The target is a ribbon-helix-helix protein, CopG domain-containing, from Myxococcia.

Target sequence: MQIMNAGFEVDLDKEKILVDDHWYDRAELARLLTERLASMDYNIARLSAAVEHLDTTIKSLEEFTVRLTPEVAAQLRQTADKNQLPVGAVIREAVISYLVGAALSKLG

Starting minibinder: DEEEIRRLVEALAEKLEDEDADPEEIVKLLKKSVKLFAKALRKYFRIFERAGGDIFSRSLWKAIERFERVLRELVREILRIVERLQRRVERQ

Modelled complex:
Amino acid sequence: MQIMNAGFEVDLDKEKILVDDHWYDRAELARLLTERLASMDYNIARLSAAVEHLDTTIKSLEEFTVRLTPEVAAQLRQTADKNQLPVGAVIREAVISYLVGAALSKLG
Amino acid sequence: DEEEIRRLVEALAEKLEDEDADPEEIVKLLKKSVKLFAKALRKYFRIFERAGGDIFSRSLWKAIERFERVLRELVREILRIVERLQRRVERQ
Repeated sequence: MQIMNAGFEVDLDKEKILVDDHWYDRAELARLLTERLASMDYNIARLSAAVEHLDTTIKSLEEFTVRLTPEVAAQLRQTADKNQLPVGAVIREAVISYLVGAALSKLG
Repeated sequence: DEEEIRRLVEALAEKLEDEDADPEEIVKLLKKSVKLFAKALRKYFRIFERAGGDIFSRSLWKAIERFERVLRELVREILRIVERLQRRVERQ
């Protein structure tokens, strides 16, 4: 049964394998295999490092608690519902907007 | 193994579309995906070691090429998810 994989052919009589239009002997093939496996290991290590960095960032977040009047809280919930956002997202955007404005005033 | 990894990537993509998704839950799934990739790769290292001088096997090369292709595609997708979530968290 022939498997449809156009990248490989094996010549057992000559101890060579065709990979991407180049014939490799035993030493070349062993080197190619080693390099490919090492490259895959490196990519997994890159991913792992990125995930650990993200985990650290999430754990560094600080939490603040504020009390709002019923009127402000109602407006906040209404705004969040209207935009189909969580209340927390609306609060974060408002805080960021205020801080940017404050920073721009200091430059002036 | 490949099927399990693909299902995890699909679940990760779905949760990223949900802005209410818990970032800690997403990180947990990301760590699980990394473990599965590492486990699968260690399996290929063992196969390569046992093959020794018998590296002229069409089936061995097809398996490695297939895994390499799947790994490259999924790592790229997951890195994009991680970068997107990182930026979202940093904007908080």

All structures and binding effects described here are computed, and none has been measured.

What does Glu19Met/Leu71Arg/Gln92Glu do to the starting binder, our reference? Glu19 has no steady partner, Leu71 packs against target Met40 and Ile44, and Gln92 rests on target Arg92.

Result: Predicted binding is far weaker, and no reliable pose emerges. Putting charged arginine into a hydrophobic contact is a plausible cause, though no edit is tested alone.

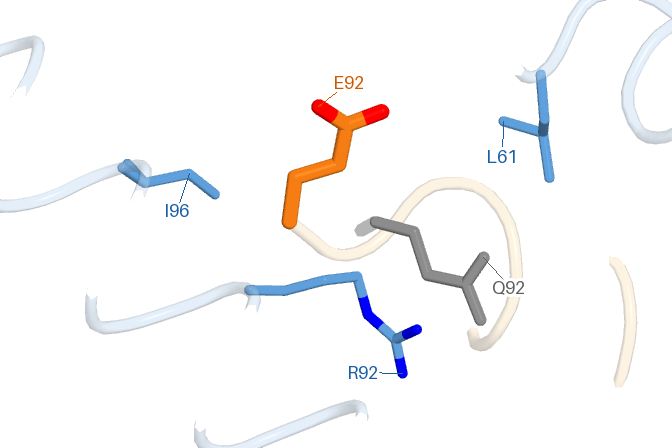
Gln92Glu near target Leu61, Arg92 and Ile96, with the old side chain gray, the new one orange and target residues blue. In every panel, a dashed line is a polar contact in that particular model; the text follows the consensus of the predictions, so the two can differ.

How does Leu30Gln/Lys31Ile/Val75Met fare? Leu30 covers target Val51, Lys31 forms a salt bridge with target Asp55, and Val75 grazes target Asn43 and Leu47.

Result: It underperforms badly in silico, without a trustworthy pose. Losing a nonpolar contact and a charge pair together may be too costly.

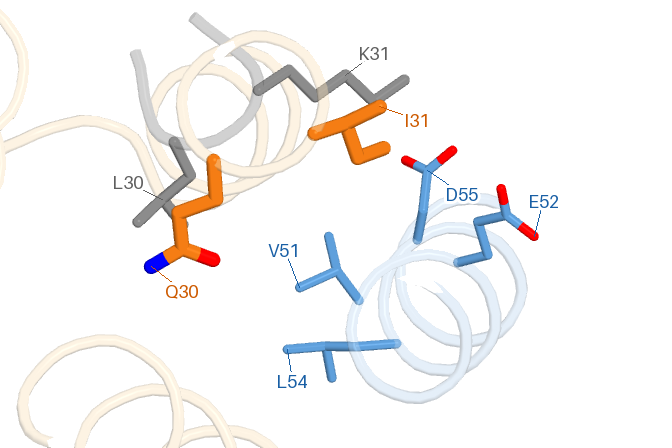
Lys31Ile and Leu30Gln beside target Val51, Glu52, Leu54 and Asp55.

What about Tyr44Trp/Glu65Gln/Gln86Met? Tyr44 and Glu65 only brush target Leu37 and Phe8, respectively, while Gln86 lies against target Leu54 and hydrogen-bonds to target Thr57.

Result: Predicted binding is weaker. Trp44 gains nothing and Gln65 has no lasting contact. Met86 packs against target His53, Leu54 and Thr57 but cannot keep the hydrogen bond, and binder Val89 leaves target Ile58, suggesting a looser helix end.

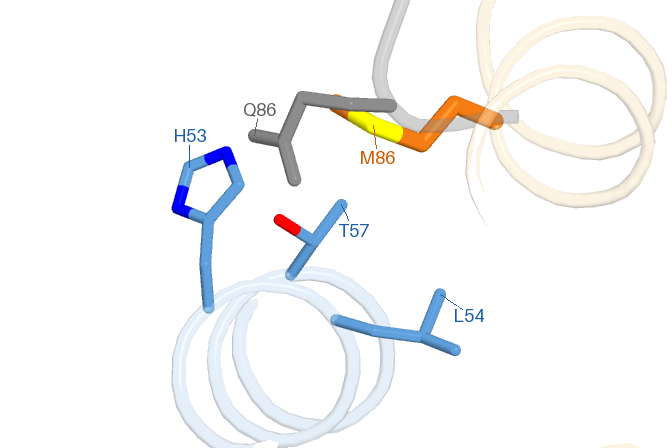
Gln86Met with target His53, Leu54 and Thr57.

What follows from Phe37Ile/Phe48Trp/Phe56Glu? On the target, Phe37 meets Ile44 and Leu47, Phe48 meets Leu33 and Leu37, and Phe56 meets Glu15, Lys16, Arg26 and Leu29.

Result: Predicted binding is about the same, so the reference stays. Ile37 keeps only target Ile44, but Trp48 adds target Ala30 and a hydrogen bond to target Thr34, and Glu56 pairs with target Arg26. Gains and losses may cancel.

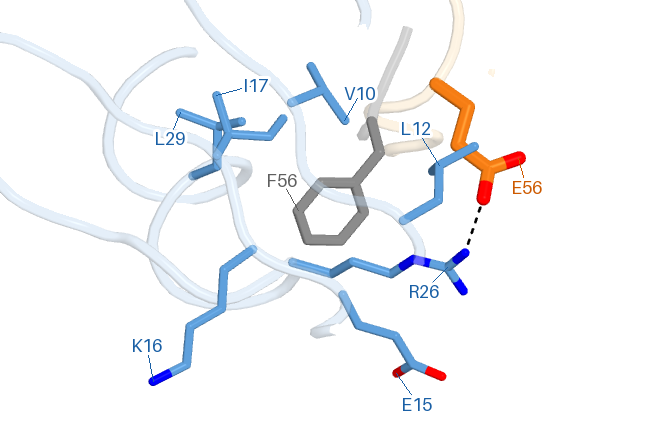
Phe56Glu near target Glu15, Lys16, Arg26 and Leu29.

How does Leu30Tyr/Phe45Ala/Gln92Ser compare? Leu30 sits on target Val51, Phe45 on target Leu37, and Gln92 on target Arg92.

Result: The variant underperforms in silico. Tyr30 keeps its partner, Ala45 scarcely reaches target Leu37, and Ser92 drifts free. Binder Leu79 and Gln86 also lose their contacts, so the bulkier tyrosine may disturb the neighboring helix.

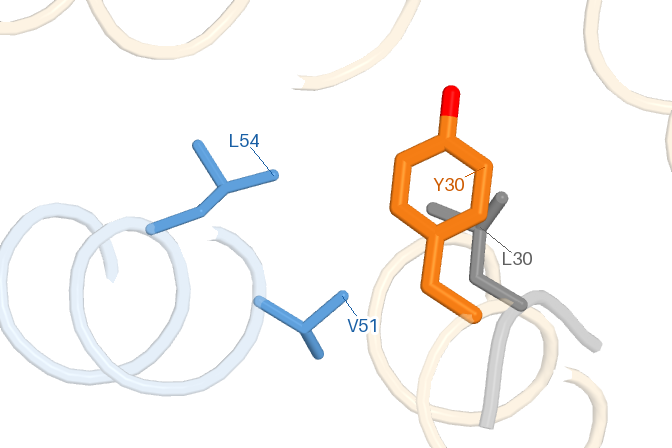
Leu30Tyr beside target Val51 and Leu54.

What happens with Leu41Ile/Gly53Tyr/Glu68Ala? Leu41 touches target Met40, Asp41 and Ile44, and the backbone of Gly53 hydrogen-bonds to target Arg26. Glu68 forms a salt bridge with target Arg36 and leans on target Met40.

Result: Weaker binding is predicted. Ile41 loses target Asp41, Tyr53 trades the hydrogen bond for packing on target Arg26, and Ala68 hardly reaches either partner. The missing salt bridge probably contributes.

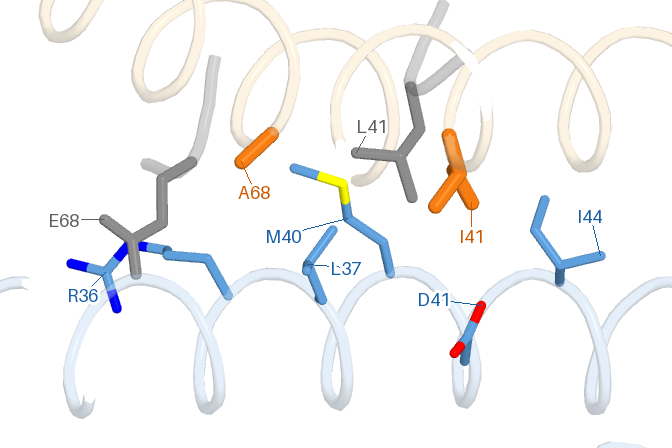
Leu41Ile and Glu68Ala around target Arg36, Met40, Asp41 and Ile44.

Where does Leu41Asn/Phe48Trp/Leu79Gln lead? Leu41 lies over target Met40, Asp41 and Ile44, Phe48 over target Leu33 and Leu37, and Leu79 against target Leu47.

Result: This trial underperforms in silico. Asn41 hydrogen-bonds to the backbone of target Leu37 and Trp48 to target Thr34, but Gln79 nearly loses target Leu47, and binder Phe67 and Glu68 slip off target Met40. Polar amides seem poor substitutes for leucine on this greasy surface.

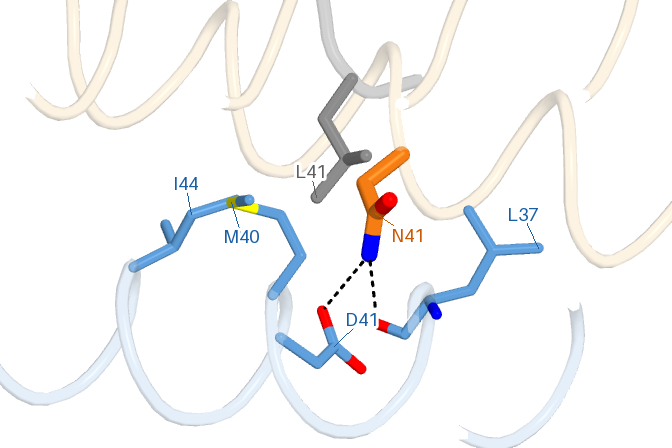
Leu41Asn with target Leu37, Met40, Asp41 and Ile44.

And Leu41Phe/Glu68Gln/Val82Ile? Leu41 and Glu68 share target Met40, Glu68 also pairs with target Arg36, and Val82 nestles against target Ala50 and Leu54.

Result: Predicted binding is weaker than the reference's. Phe41 keeps the same partners, Gln68 replaces the salt bridge with a hydrogen bond, and Ile82 makes only glancing contact. Binder Leu71 also loses target Ile44, so added bulk may be spoiling a close fit.

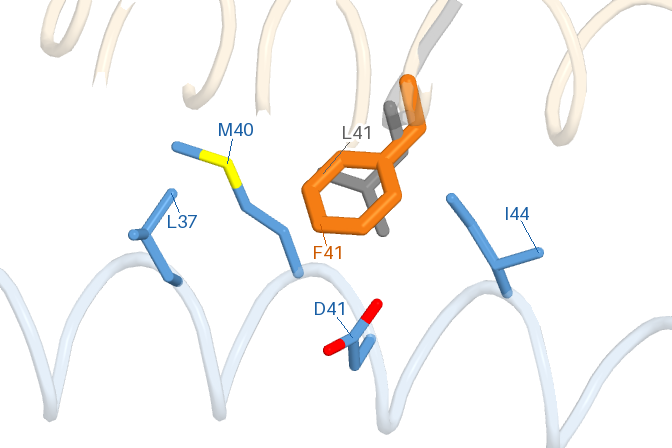
Leu41Phe near target Met40, Asp41 and Ile44, with the old binder overlaid on the new pose.

What is the effect of Ser57Pro/Trp61Phe/Leu79Ala? Ser57 has no steady partner, Trp61 sits among target Phe8, Ile17, Val19, Leu29, Leu32 and Leu33, and Leu79 meets target Leu47.

Result: In silico, it underperforms. Phe61 retains only target Val19, Leu29 and Leu33, while Pro57 just skims target Ile17 and Ala79 target Leu47. The smaller ring likely underfills its hydrophobic pocket, and proline may strain the helix.

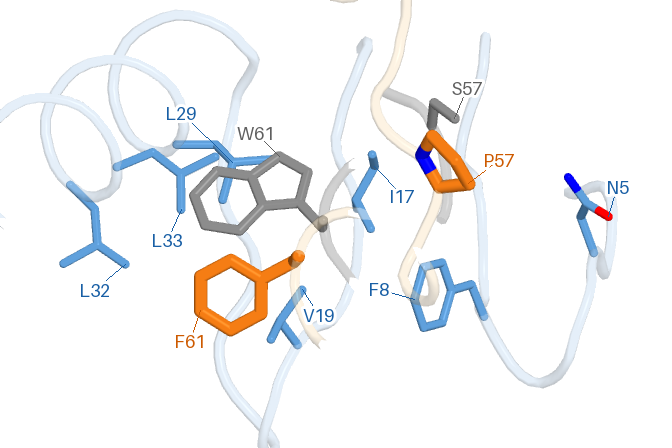
Trp61Phe and Ser57Pro among target Phe8, Ile17, Val19, Leu29, Leu32 and Leu33.

What comes of Phe45Arg/Gly53Ile/Phe56Met? Phe45 contacts target Leu37, Gly53 bonds through its backbone to target Arg26, and Phe56 spans target Glu15, Lys16, Arg26 and Leu29.

Result: Predicted binding is essentially unchanged, and the edits are not kept. Arg45 makes only faint contact, Ile53 packs on target Arg26 and Leu29, and Met56 moves to target Leu33. Binder Asp54 gains a salt bridge with target Arg26, so this region appears able to rearrange.

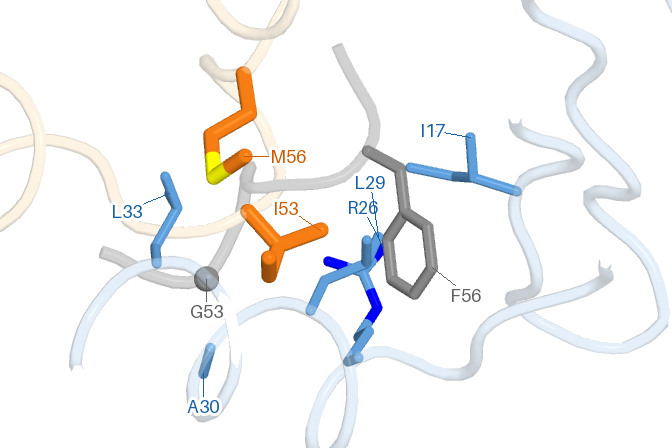
Phe56Met and Gly53Ile near target Arg26, Leu29 and Leu33, with the old binder overlaid on the new pose.

How about Phe37Leu/Phe56Ser/Gln92Ser? Phe37 covers target Ile44 and Leu47, Phe56 lies on the patch around target Arg26, and Gln92 touches target Arg92.

Result: The variant is level with the reference in silico and is set aside. Each new side chain makes only light contact, suggesting that the original packing at these positions adds little.

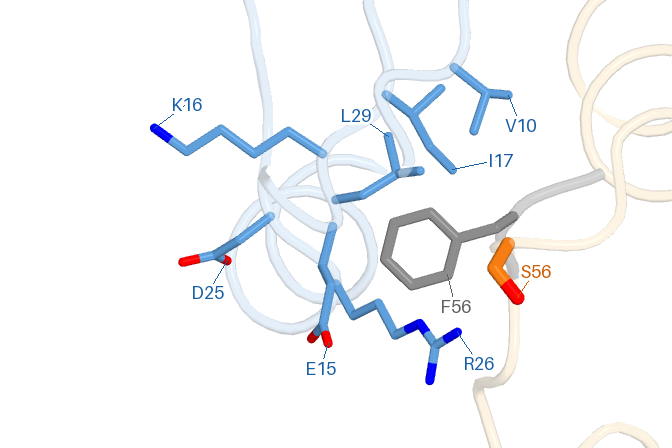
Phe56Ser near target Lys16, Ile17, Arg26 and Leu29.

What does Val27Ile/Phe56Asp/Val82Thr bring? Val27 packs against target Leu54 and Asp55, Phe56 against the target's Arg26 patch, and Val82 against target Ala50 and Leu54.

Result: Predicted binding is much weaker, with no dependable pose. Since variants with glutamate or serine at binder position 56 hold level, suspicion falls more on the valine edits, both beside target Leu54.

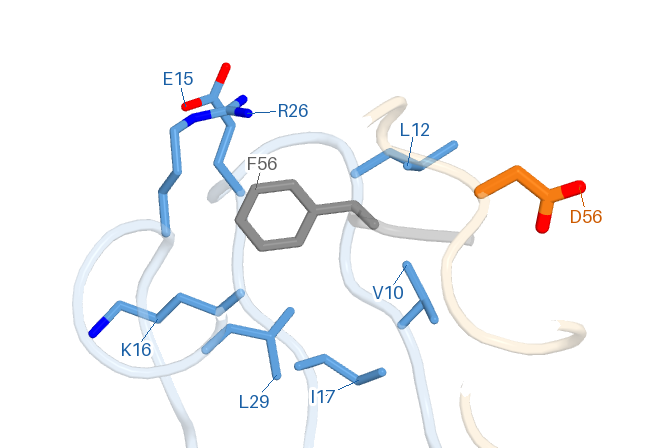
Phe56Asp near target Glu15, Lys16, Arg26 and Leu29, with the variant overlaid on the reference pose.

How does the binder respond to Lys31Arg/Glu68Lys/Leu71Ile? Lys31 pairs with target Asp55, Glu68 pairs with target Arg36, and Leu71 rests on target Met40 and Ile44.

Result: It underperforms by a wide margin in silico. Arg31 forms salt bridges with target Glu52 and Asp55, but Lys68 puts positive charge beside target Arg36, and Ile71 merely grazes target Met40. Repulsion and lost packing probably outweigh the added bridge.

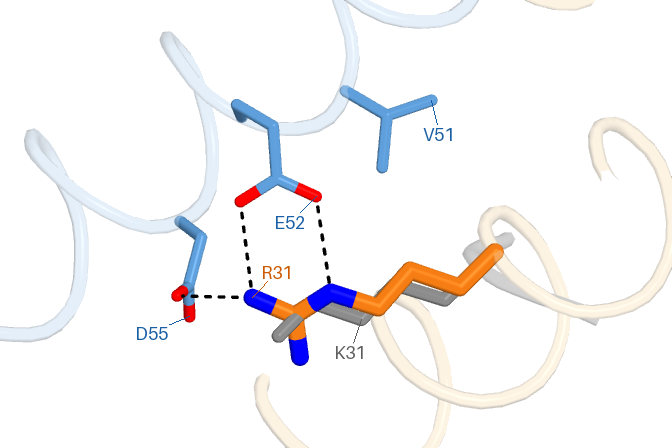
Lys31Arg with target Val51, Glu52 and Asp55, the old binder overlaid on the new pose.

What changes with Lys62Arg/Glu65Arg/Ile78His? Lys62 brushes target Asn5 and Phe8, Glu65 also skims that Phe8, and Ile78 packs on target Leu47.

Result: Predicted binding is stronger, and this becomes the reference. Both arginines pack against target Phe8, and Arg65 adds a salt bridge to target Asp20 and a hydrogen bond to the backbone of target Ala6. His78 keeps target Leu47. Arginine's flat, charged tip plausibly suits an aromatic ring with an acid nearby, though no edit is isolated.

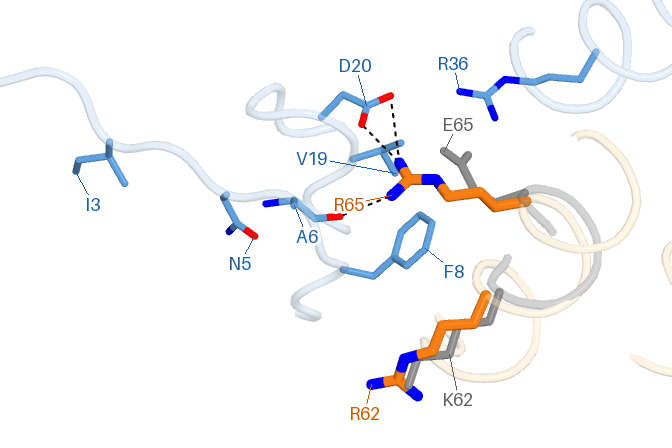
Glu65Arg and Lys62Arg near target Asn5, Ala6, Phe8 and Asp20.

Starting from there, what does Arg58His/Arg65Lys/Glu68Lys do? Arg58 packs on target Phe8 and hydrogen-bonds to its backbone, Arg65 engages target Ala6, Phe8 and Asp20, and Glu68 pairs with target Arg36.

Result: Binding is predicted to be weaker. His58 has no stable contact, Lys65 hardly reaches target Asp20, and binder Arg62 leaves target Phe8. Lys68 again faces target Arg36, so repulsion likely compounds those losses.

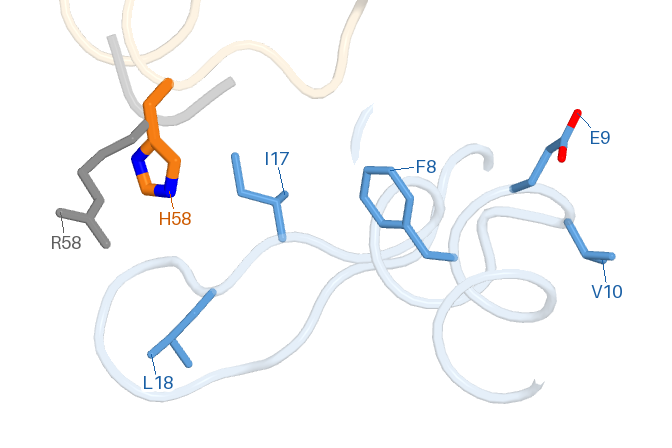
Arg58His near target Phe8, Glu9, Val10 and Ile17.

What about Asp54Leu/Ser57Leu/Arg58Ala? In the reference, Asp54 has no steady partner, Ser57 grazes target Ile17, and Arg58 holds target Phe8 through packing and a backbone hydrogen bond.

Result: The variant outperforms the reference in silico and replaces it. Binder Leu54 packs against target Lys16, Ile17, Asp25 and Arg26, Leu57 against target Arg26, Leu29 and Leu33, and Ala58 against target Phe8 and Ile17. Broader nonpolar packing seems to more than repay the lost hydrogen bond.

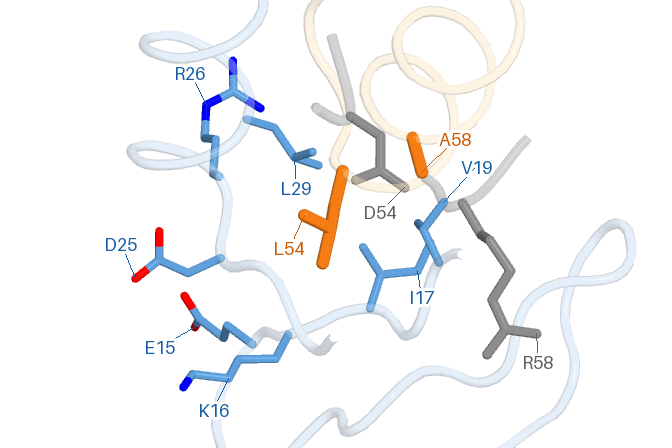
Arg58Ala and Asp54Leu near target Lys16, Ile17, Asp25 and Arg26, with the old binder overlaid on the new pose.

The best design overall carries Asp54Leu/Ser57Leu/Arg58Ala/Lys62Arg/Glu65Arg/Ile78His. Its modelled interface is confident, and its predicted binding is far stronger than that of the starting binder.

Final sequence: DEEEIRRLVEALAEKLEDEDADPEEIVKLLKKSVKLFAKALRKYFRIFERAGGLIFLASLWRAIRRFERVLRELVREHLRIVERLQRRVERQ

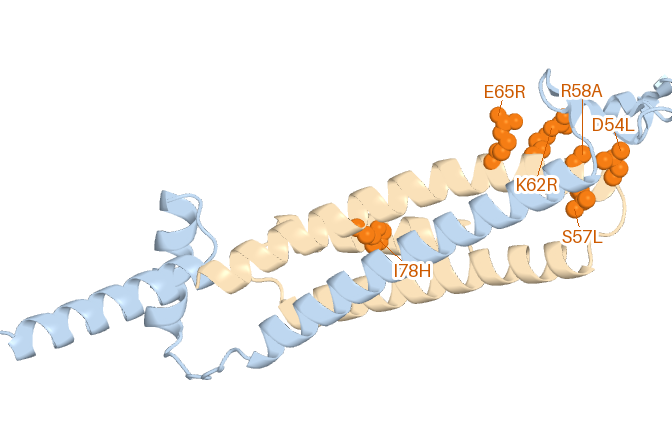
The final complex, with the target pale blue, the binder pale orange and the changed side chains as orange spheres.

So what does this target want? Bearing in mind that every trial combines edits, the predictions favor a closely fitted nonpolar face along the target's helical stretch from Leu29 to Ile58. On the binder, that means keeping Val27, Leu30, Leu41, Leu71, Leu79 and Val82, with Trp61 filling the pocket by target Val19, Leu29 and Leu33. They also favor leucines at binder positions 54 and 57 together with a small residue at 58.

Around that core, the favored polar pairings are binder Lys31 with target Asp55, Glu68 with target Arg36, Gln86 with target Thr57, and Arg62 and Arg65 with the target's Phe8 and Asp20 patch. Binder positions 37, 56 and 92 look more forgiving. The predictions argue against positive charge at binder position 68, a smaller ring at 61, and polar, bulkier or differently branched replacements for the core leucines and valines.